The target is a GTP-binding protein from Microbacteriaceae.

Target sequence: LRIGRGRARGLAAGMGWQVALAGEAAPTSADGMGVHVFRDPRPFHPGRLHAAVAHDLVPGPVGRIVRSRGLVRLATRPATVGAWATAGDVLSLDPTAMRSWDADSPAGQEIAFVGEHLDGELLDRILGACLLGPAELVAGPAEWHGYADPFPAWDTEHRH

Starting minibinder sequence: LKGIFPPETAKRAEALEKLAKEKEPEFKSKEDLVLFLWNNFEKFGINYHNQLKFVEIIKPKYKK

Modelled complex:
Amino acid sequence: LRIGRGRARGLAAGMGWQVALAGEAAPTSADGMGVHVFRDPRPFHPGRLHAAVAHDLVPGPVGRIVRSRGLVRLATRPATVGAWATAGDVLSLDPTAMRSWDADSPAGQEIAFVGEHLDGELLDRILGACLLGPAELVAGPAEWHGYADPFPAWDTEHRH
Amino acid sequence: LKGIFPPETAKRAEALEKLAKEKEPEFKSKEDLVLFLWNNFEKFGINYHNQLKFVEIIKPKYKK
């Protein structure tokens, strides 16, 4: 996957995950397509996530990801919920309008993957390795602020 | 926890703190405590910003 310049995906991205969580009938695999949902409340380490997008989520052992959508938390960007979207070979990781403090902000994070021959256990292991581990969680936000973050900056950093 | 969190969040945070105190004999380190809290925030409906604040309040109370 390549990392493209993102655009704010706001409410559309939130609505997408809401539909996936609403308990729609499971997609059939009759068309060779399957669905896997990754869910974990821990924030992502941005450096590890960036590397996984570049190297591990390509077509191969995980299967072929056709698209994915979700809401994610980067440890280095704690104020804003991020919108994850892939289509083709491009990831967009954009700021949402949802502040982490907002009452209707989700308490966790998730990414729904749609694709062919998805290995859900491998997806969970790859993405799980990108989450903060126990020692990093103990270290706390002051330490997380210093982690290298190779994702494109969000325009919210320029607002005063 | 009142005065630090909005009232509804304070109730949920107090419930999670009570559970963590009940589980404290099972934790072998501060890592176990913090992982326990993170795995329970969604169940207790505590949003991400308040999760961050809560952990920083609770960590120093753990004496093991």

All structures and binding outcomes described here are computed predictions, not measurements.

## Mutant 1: Glu56→Val

Grafting Glu56→Val onto the starting design, the first incumbent, greatly loosens its predicted grip on the target. Glu56, in binder helix 3, rests against target Pro141, whereas the mutant cannot be placed reliably. Valine is shorter, uncharged and less suited to helices, any of which may matter.

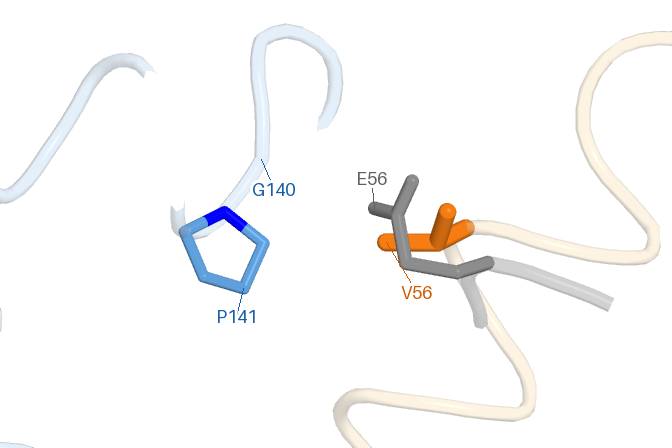
Glu56→Val beside target Gly140 and Pro141, with the old side chain gray, the new one orange and target residues blue. Only one of the repeated predictions is pictured each time, with dashes for its possible hydrogen bonds; the text goes by what most predictions agree on, which may be fewer bonds.

## Mutant 2: Lys30→His + Leu52→Lys

The bottom line on Lys30→His + Leu52→Lys is much poorer predicted binding. In the incumbent, Lys30 of helix 2 touches target Val138, and Leu52 of helix 3 meets target Pro141 and Trp144. No convincing complex forms with the mutant. A charge against those nonpolar rings is plausibly costly, but the two mutations' effects cannot be separated.

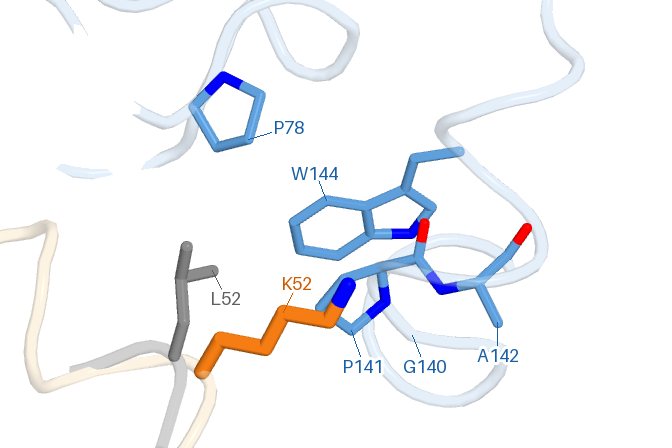
Leu52→Lys, overlaid on the incumbent's pose, near target Pro78, Pro141 and Trp144.

## Mutant 3: Glu31→Arg

Versus the incumbent, Glu31→Arg is predicted to be a far weaker binder. Glu31, in binder helix 2, lies against Pro134, Ala135 and Val138 of a target helix. Arginine lengthens the side chain and reverses its charge, perhaps spoiling that fit, and the binder's position becomes uncertain.

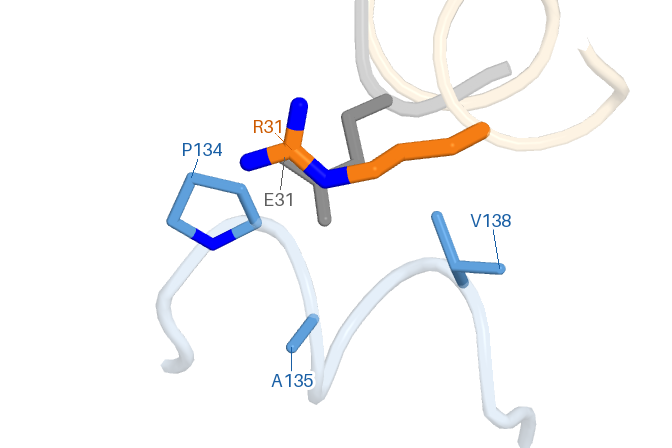
Glu31→Arg beside target Pro134, Ala135 and Val138.

## Mutant 4: Tyr48→Val

According to the structural model, Tyr48→Val decreases binding. Tyr48, in binder helix 3, spans target Pro43, Arg73, Pro78 and Ser100. Of these, valine keeps only Arg73, adding a hydrogen bond to it from its own backbone.

Binder Leu52 gains contact with target Pro78, but binder His49 loses its backbone hydrogen bond with target Ser100 and its contact with target Trp101. The large ring may therefore help seat its neighbor too.

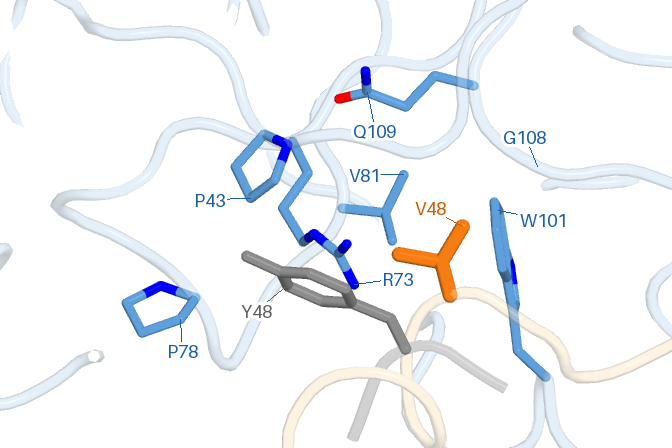
Tyr48→Val among target Pro43, Arg73, Pro78 and Trp101.

## Mutant 5: Val34→Asn

The Val34→Asn mutant is expected to bind far less avidly than the incumbent. Val34, in binder helix 2, nestles against target Leu137 and Val138; with asparagine, no dependable binding mode emerges. A polar amide probably gives up water here without finding partners on those hydrocarbon side chains.

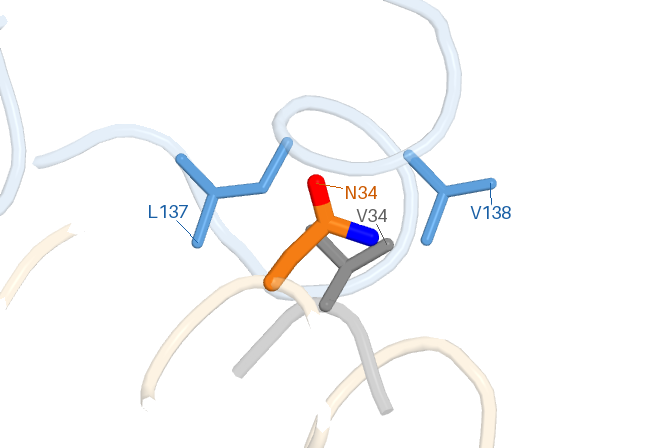
Val34→Asn beside target Leu137 and Val138.

## Mutant 6: Glu31→Phe

In the prediction, Glu31→Phe looks like a much worse binder than the incumbent. Glutamate's target neighbors, Pro134, Ala135 and Val138, are nonpolar, yet phenylalanine yields no trustworthy arrangement against them. Hydrophobicity alone seems insufficient at this position.

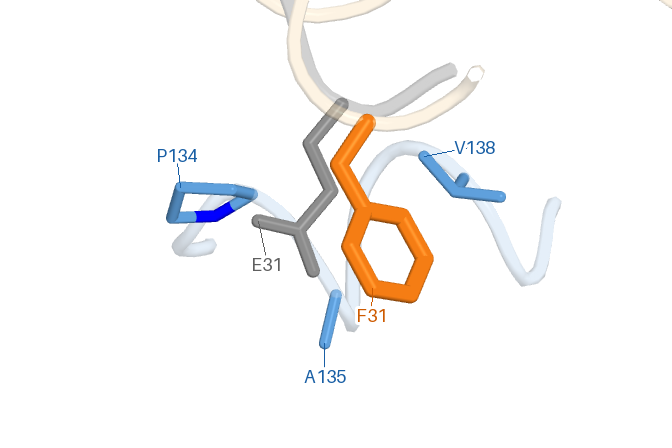
Glu31→Phe near target Pro134, Ala135 and Val138.

## Mutant 7: Glu31→Asp

Introducing Glu31→Asp sharply loosens the incumbent's modelled grip, and its placement is unresolved. Aspartate retains the charge but is one methylene shorter. This suggests that glutamate's reach toward target Pro134, Ala135 and Val138, or its greater preference for helices, matters.

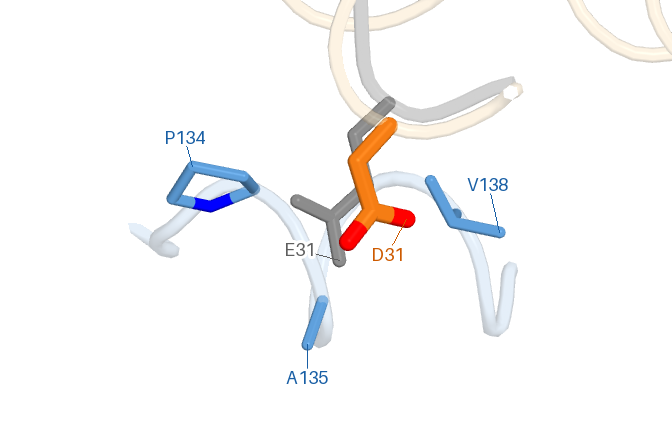
Glu31→Asp with target Pro134, Ala135 and Val138.

## Mutant 8: Tyr48→Gln

For Tyr48→Gln, the result is much poorer predicted binding, with no well-defined complex. Glutamine can form hydrogen bonds, but it presumably cannot replace the broad ring surface that tyrosine offers target Pro43, Arg73, Pro78 and Ser100.

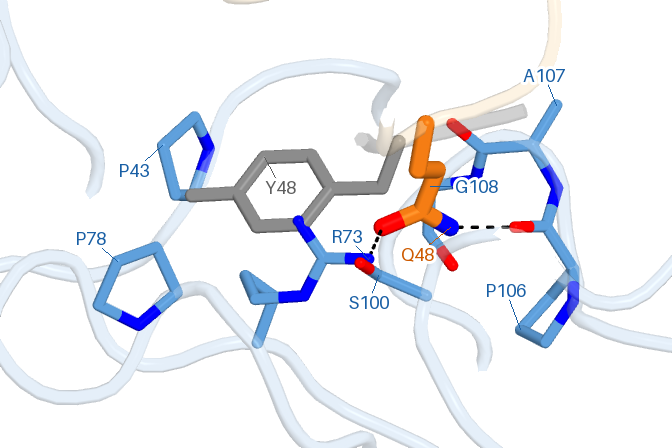
Tyr48→Gln among target Pro43, Arg73, Pro78 and Ser100.

## Mutant 9: Glu31→Ile

Compared with the incumbent, Glu31→Ile is computed to be the weaker binder, though the loss is smaller than with arginine, phenylalanine or aspartate. Isoleucine might preserve some of glutamate's packing against the target helix, but the complex is too uncertain to confirm this.

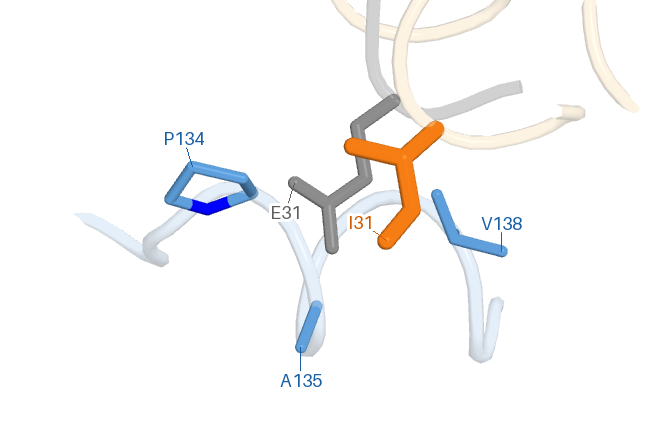
Glu31→Ile next to target Pro134, Ala135 and Val138.

## Mutant 10: Lys59→Gly

The model indicates that Lys59→Gly greatly decreases binding. Lys59, in binder helix 3, leans on target Val138 and hydrogen-bonds to its backbone. Glycine has no side chain for either job and tends to destabilize helices, which may explain why the mutant finds no clear seat.

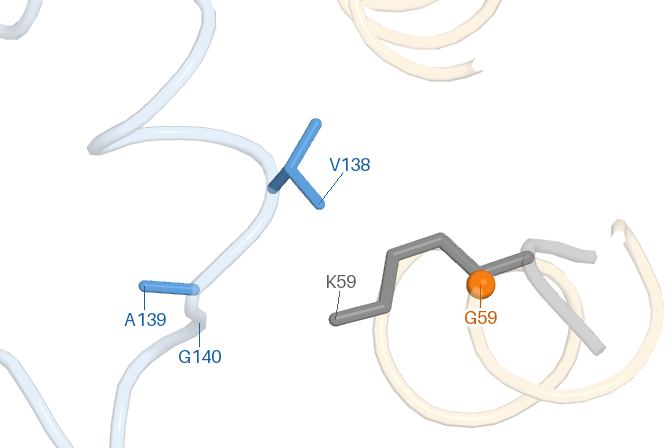
Lys59→Gly beside target Val138, Ala139 and Gly140.

## Mutant 11: Glu56→Gln

The Glu56→Gln mutant is predicted to bind less avidly than the incumbent. Glutamine still touches target Pro141, and binder Glu42 even gains a salt bridge with target Arg39, so the contacts do not explain the loss. Since both valine and glutamine remove it, the negative charge may contribute.

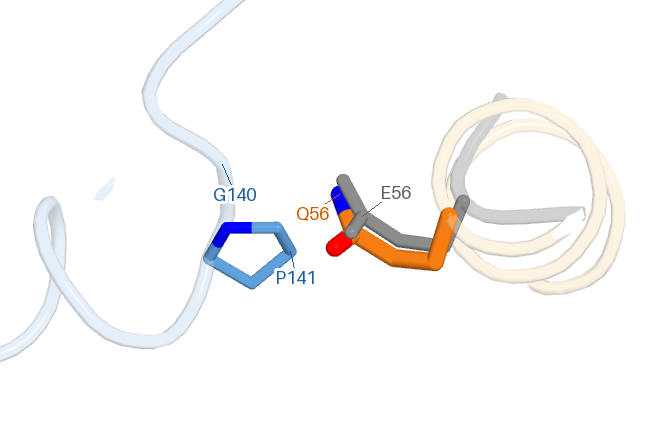
Glu56→Gln near target Gly140 and Pro141.

## Mutant 12: Trp38→Tyr + Tyr48→Thr

As modelled, Trp38→Tyr + Tyr48→Thr looks like a worse binder than the incumbent, which remains the starting design. In binder helix 2, Tyr38 keeps tryptophan's contacts with target Pro41, Arg42 and Leu137 but loses Pro43.

Binder Thr48 gives up target Pro43, Pro78 and Ser100. It hydrogen-bonds to target Arg73, touches target Ala107 and Gly108, and pairs backbones with target Pro106. New hydrogen bonds thus do not guarantee improvement, although this mutant alone cannot show which mutation is responsible.

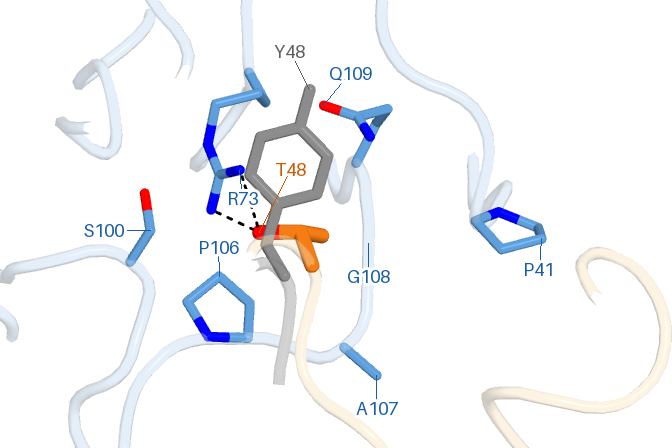
Tyr48→Thr among target Arg73, Pro106, Ala107 and Gly108.

## Mutant 13: Trp38→Tyr

Grafting Trp38→Tyr alone onto the incumbent improves its predicted grip, and this mutant becomes the incumbent. The smaller ring keeps target Arg42 and Leu137 while releasing Pro41 and Pro43, and binder Leu35 gains contact with target Pro134. Less bulk may let helix 2 settle more comfortably. The result also points to Tyr48→Thr as the liability in the preceding pair.

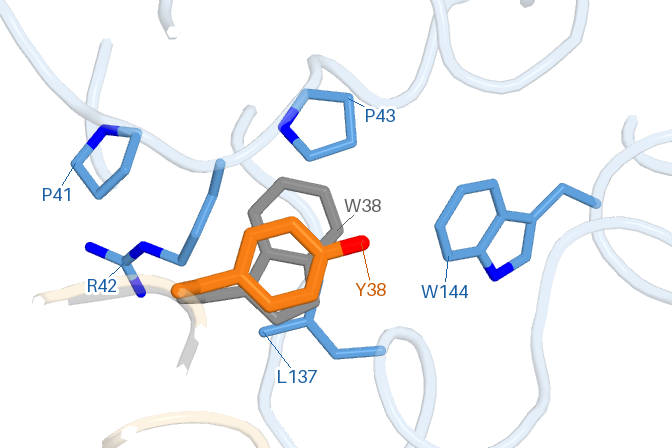
Trp38→Tyr near target Pro41, Arg42, Pro43 and Leu137.

## Mutant 14: Tyr38→Leu

The bottom line on Tyr38→Leu is much poorer computed binding, so Tyr38 stays. Tyrosine lies against target Arg42 and Leu137, whereas the leucine mutant has no reliable placement. Both tryptophan and tyrosine support a defined complex, suggesting that this site prefers a flat aromatic ring.

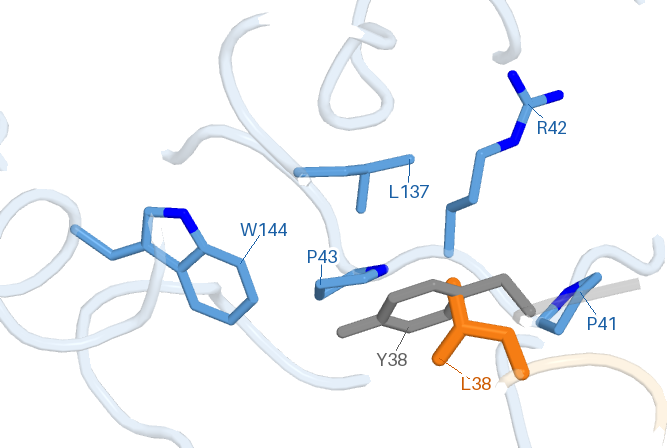
Tyr38→Leu near target Pro41, Arg42, Pro43 and Leu137.

## Mutant 15: Pro6→Ser + Gly45→Lys

Versus the incumbent, Pro6→Ser + Gly45→Lys is predicted to be the stronger binder, and both mutations are carried forward. Both sit in binder loops, without persistent target contact before or after. Meanwhile, binder Tyr38 loses contact with target Arg42. The contacts do not account for the gain; altered loop flexibility is possible, but neither mutation can be credited individually.

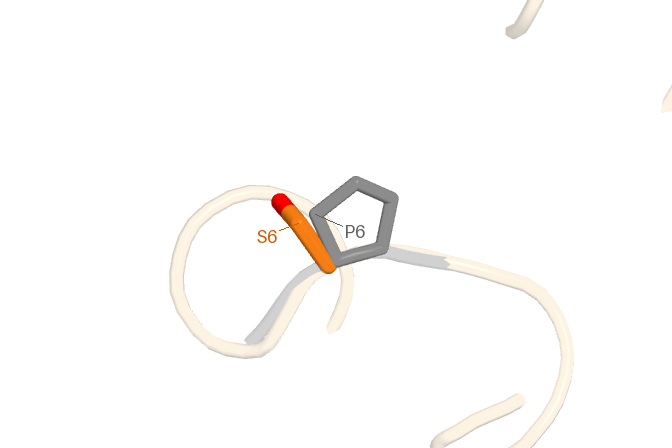
Pro6→Ser, with no target residue close enough to be drawn.

## Mutant 16: Glu17→Gln

According to the structural model, Glu17→Gln increases binding, making this mutant the incumbent. Neither side chain steadily touches the target from this position in binder helix 1. Removing the negative charge may act indirectly, through the fold or longer-range electrostatics.

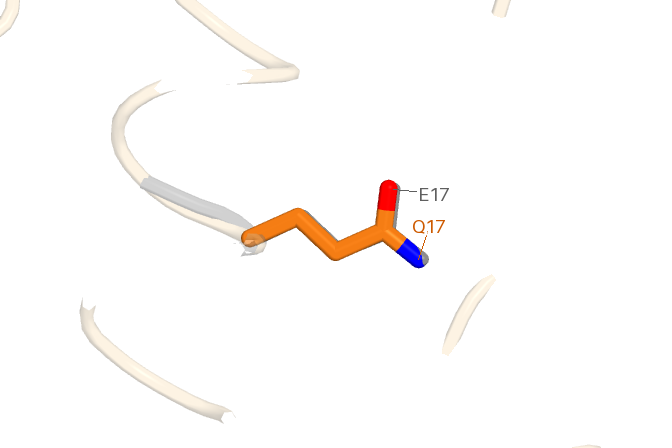
Glu17→Gln, with no target residue near enough to show.

## The resulting design

The best design overall carries Pro6→Ser + Glu17→Gln + Trp38→Tyr + Gly45→Lys. It is predicted to bind far better than the starting design, with a confidently modelled interface.

Final sequence: LKGIFSPETAKRAEALQKLAKEKEPEFKSKEDLVLFLYNNFEKFKINYHNQLKFVEIIKPKYKK

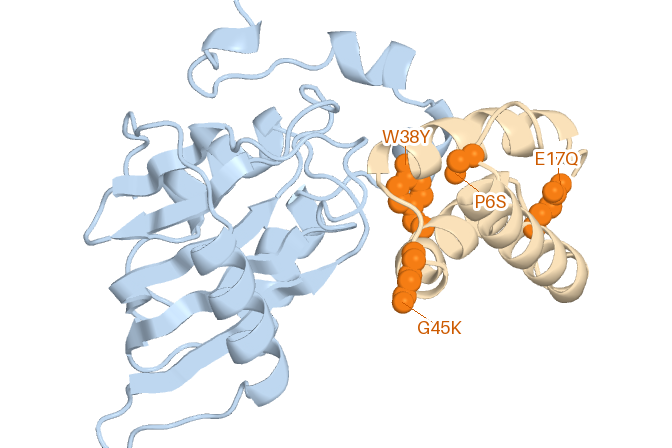
The final complex, with the target pale blue, the binder pale orange and side chains that differ from the start as orange spheres.

The predictions favor a binder whose helices 2 and 3 cover the target's largely nonpolar stretch from Pro134 to Trp144. On helix 2, Lys30, Glu31 and Val34 gather around target Val138, while Tyr38 meets target Leu137. Binder position 31 prefers glutamate to every replacement tried, position 34 prefers nonpolar valine to asparagine, and position 38 prefers an aromatic ring, with tyrosine best.

On helix 3, the predictions favor Tyr48's ring against target Arg73, Pro78 and Ser100, with binder His49 pairing backbones with that serine. They also favor an acidic Glu56 beside target Pro141, a long Lys59 reaching the backbone of target Val138, and probably a nonpolar Leu52 against target Pro141 and Trp144.

The changes to avoid, by these predictions, are removing the rings at binder positions 38 and 48, making position 34 polar, replacing Glu31 or Glu56, and stripping the side chain from Lys59. With those anchors kept, positions away from the interface are also worth exploring.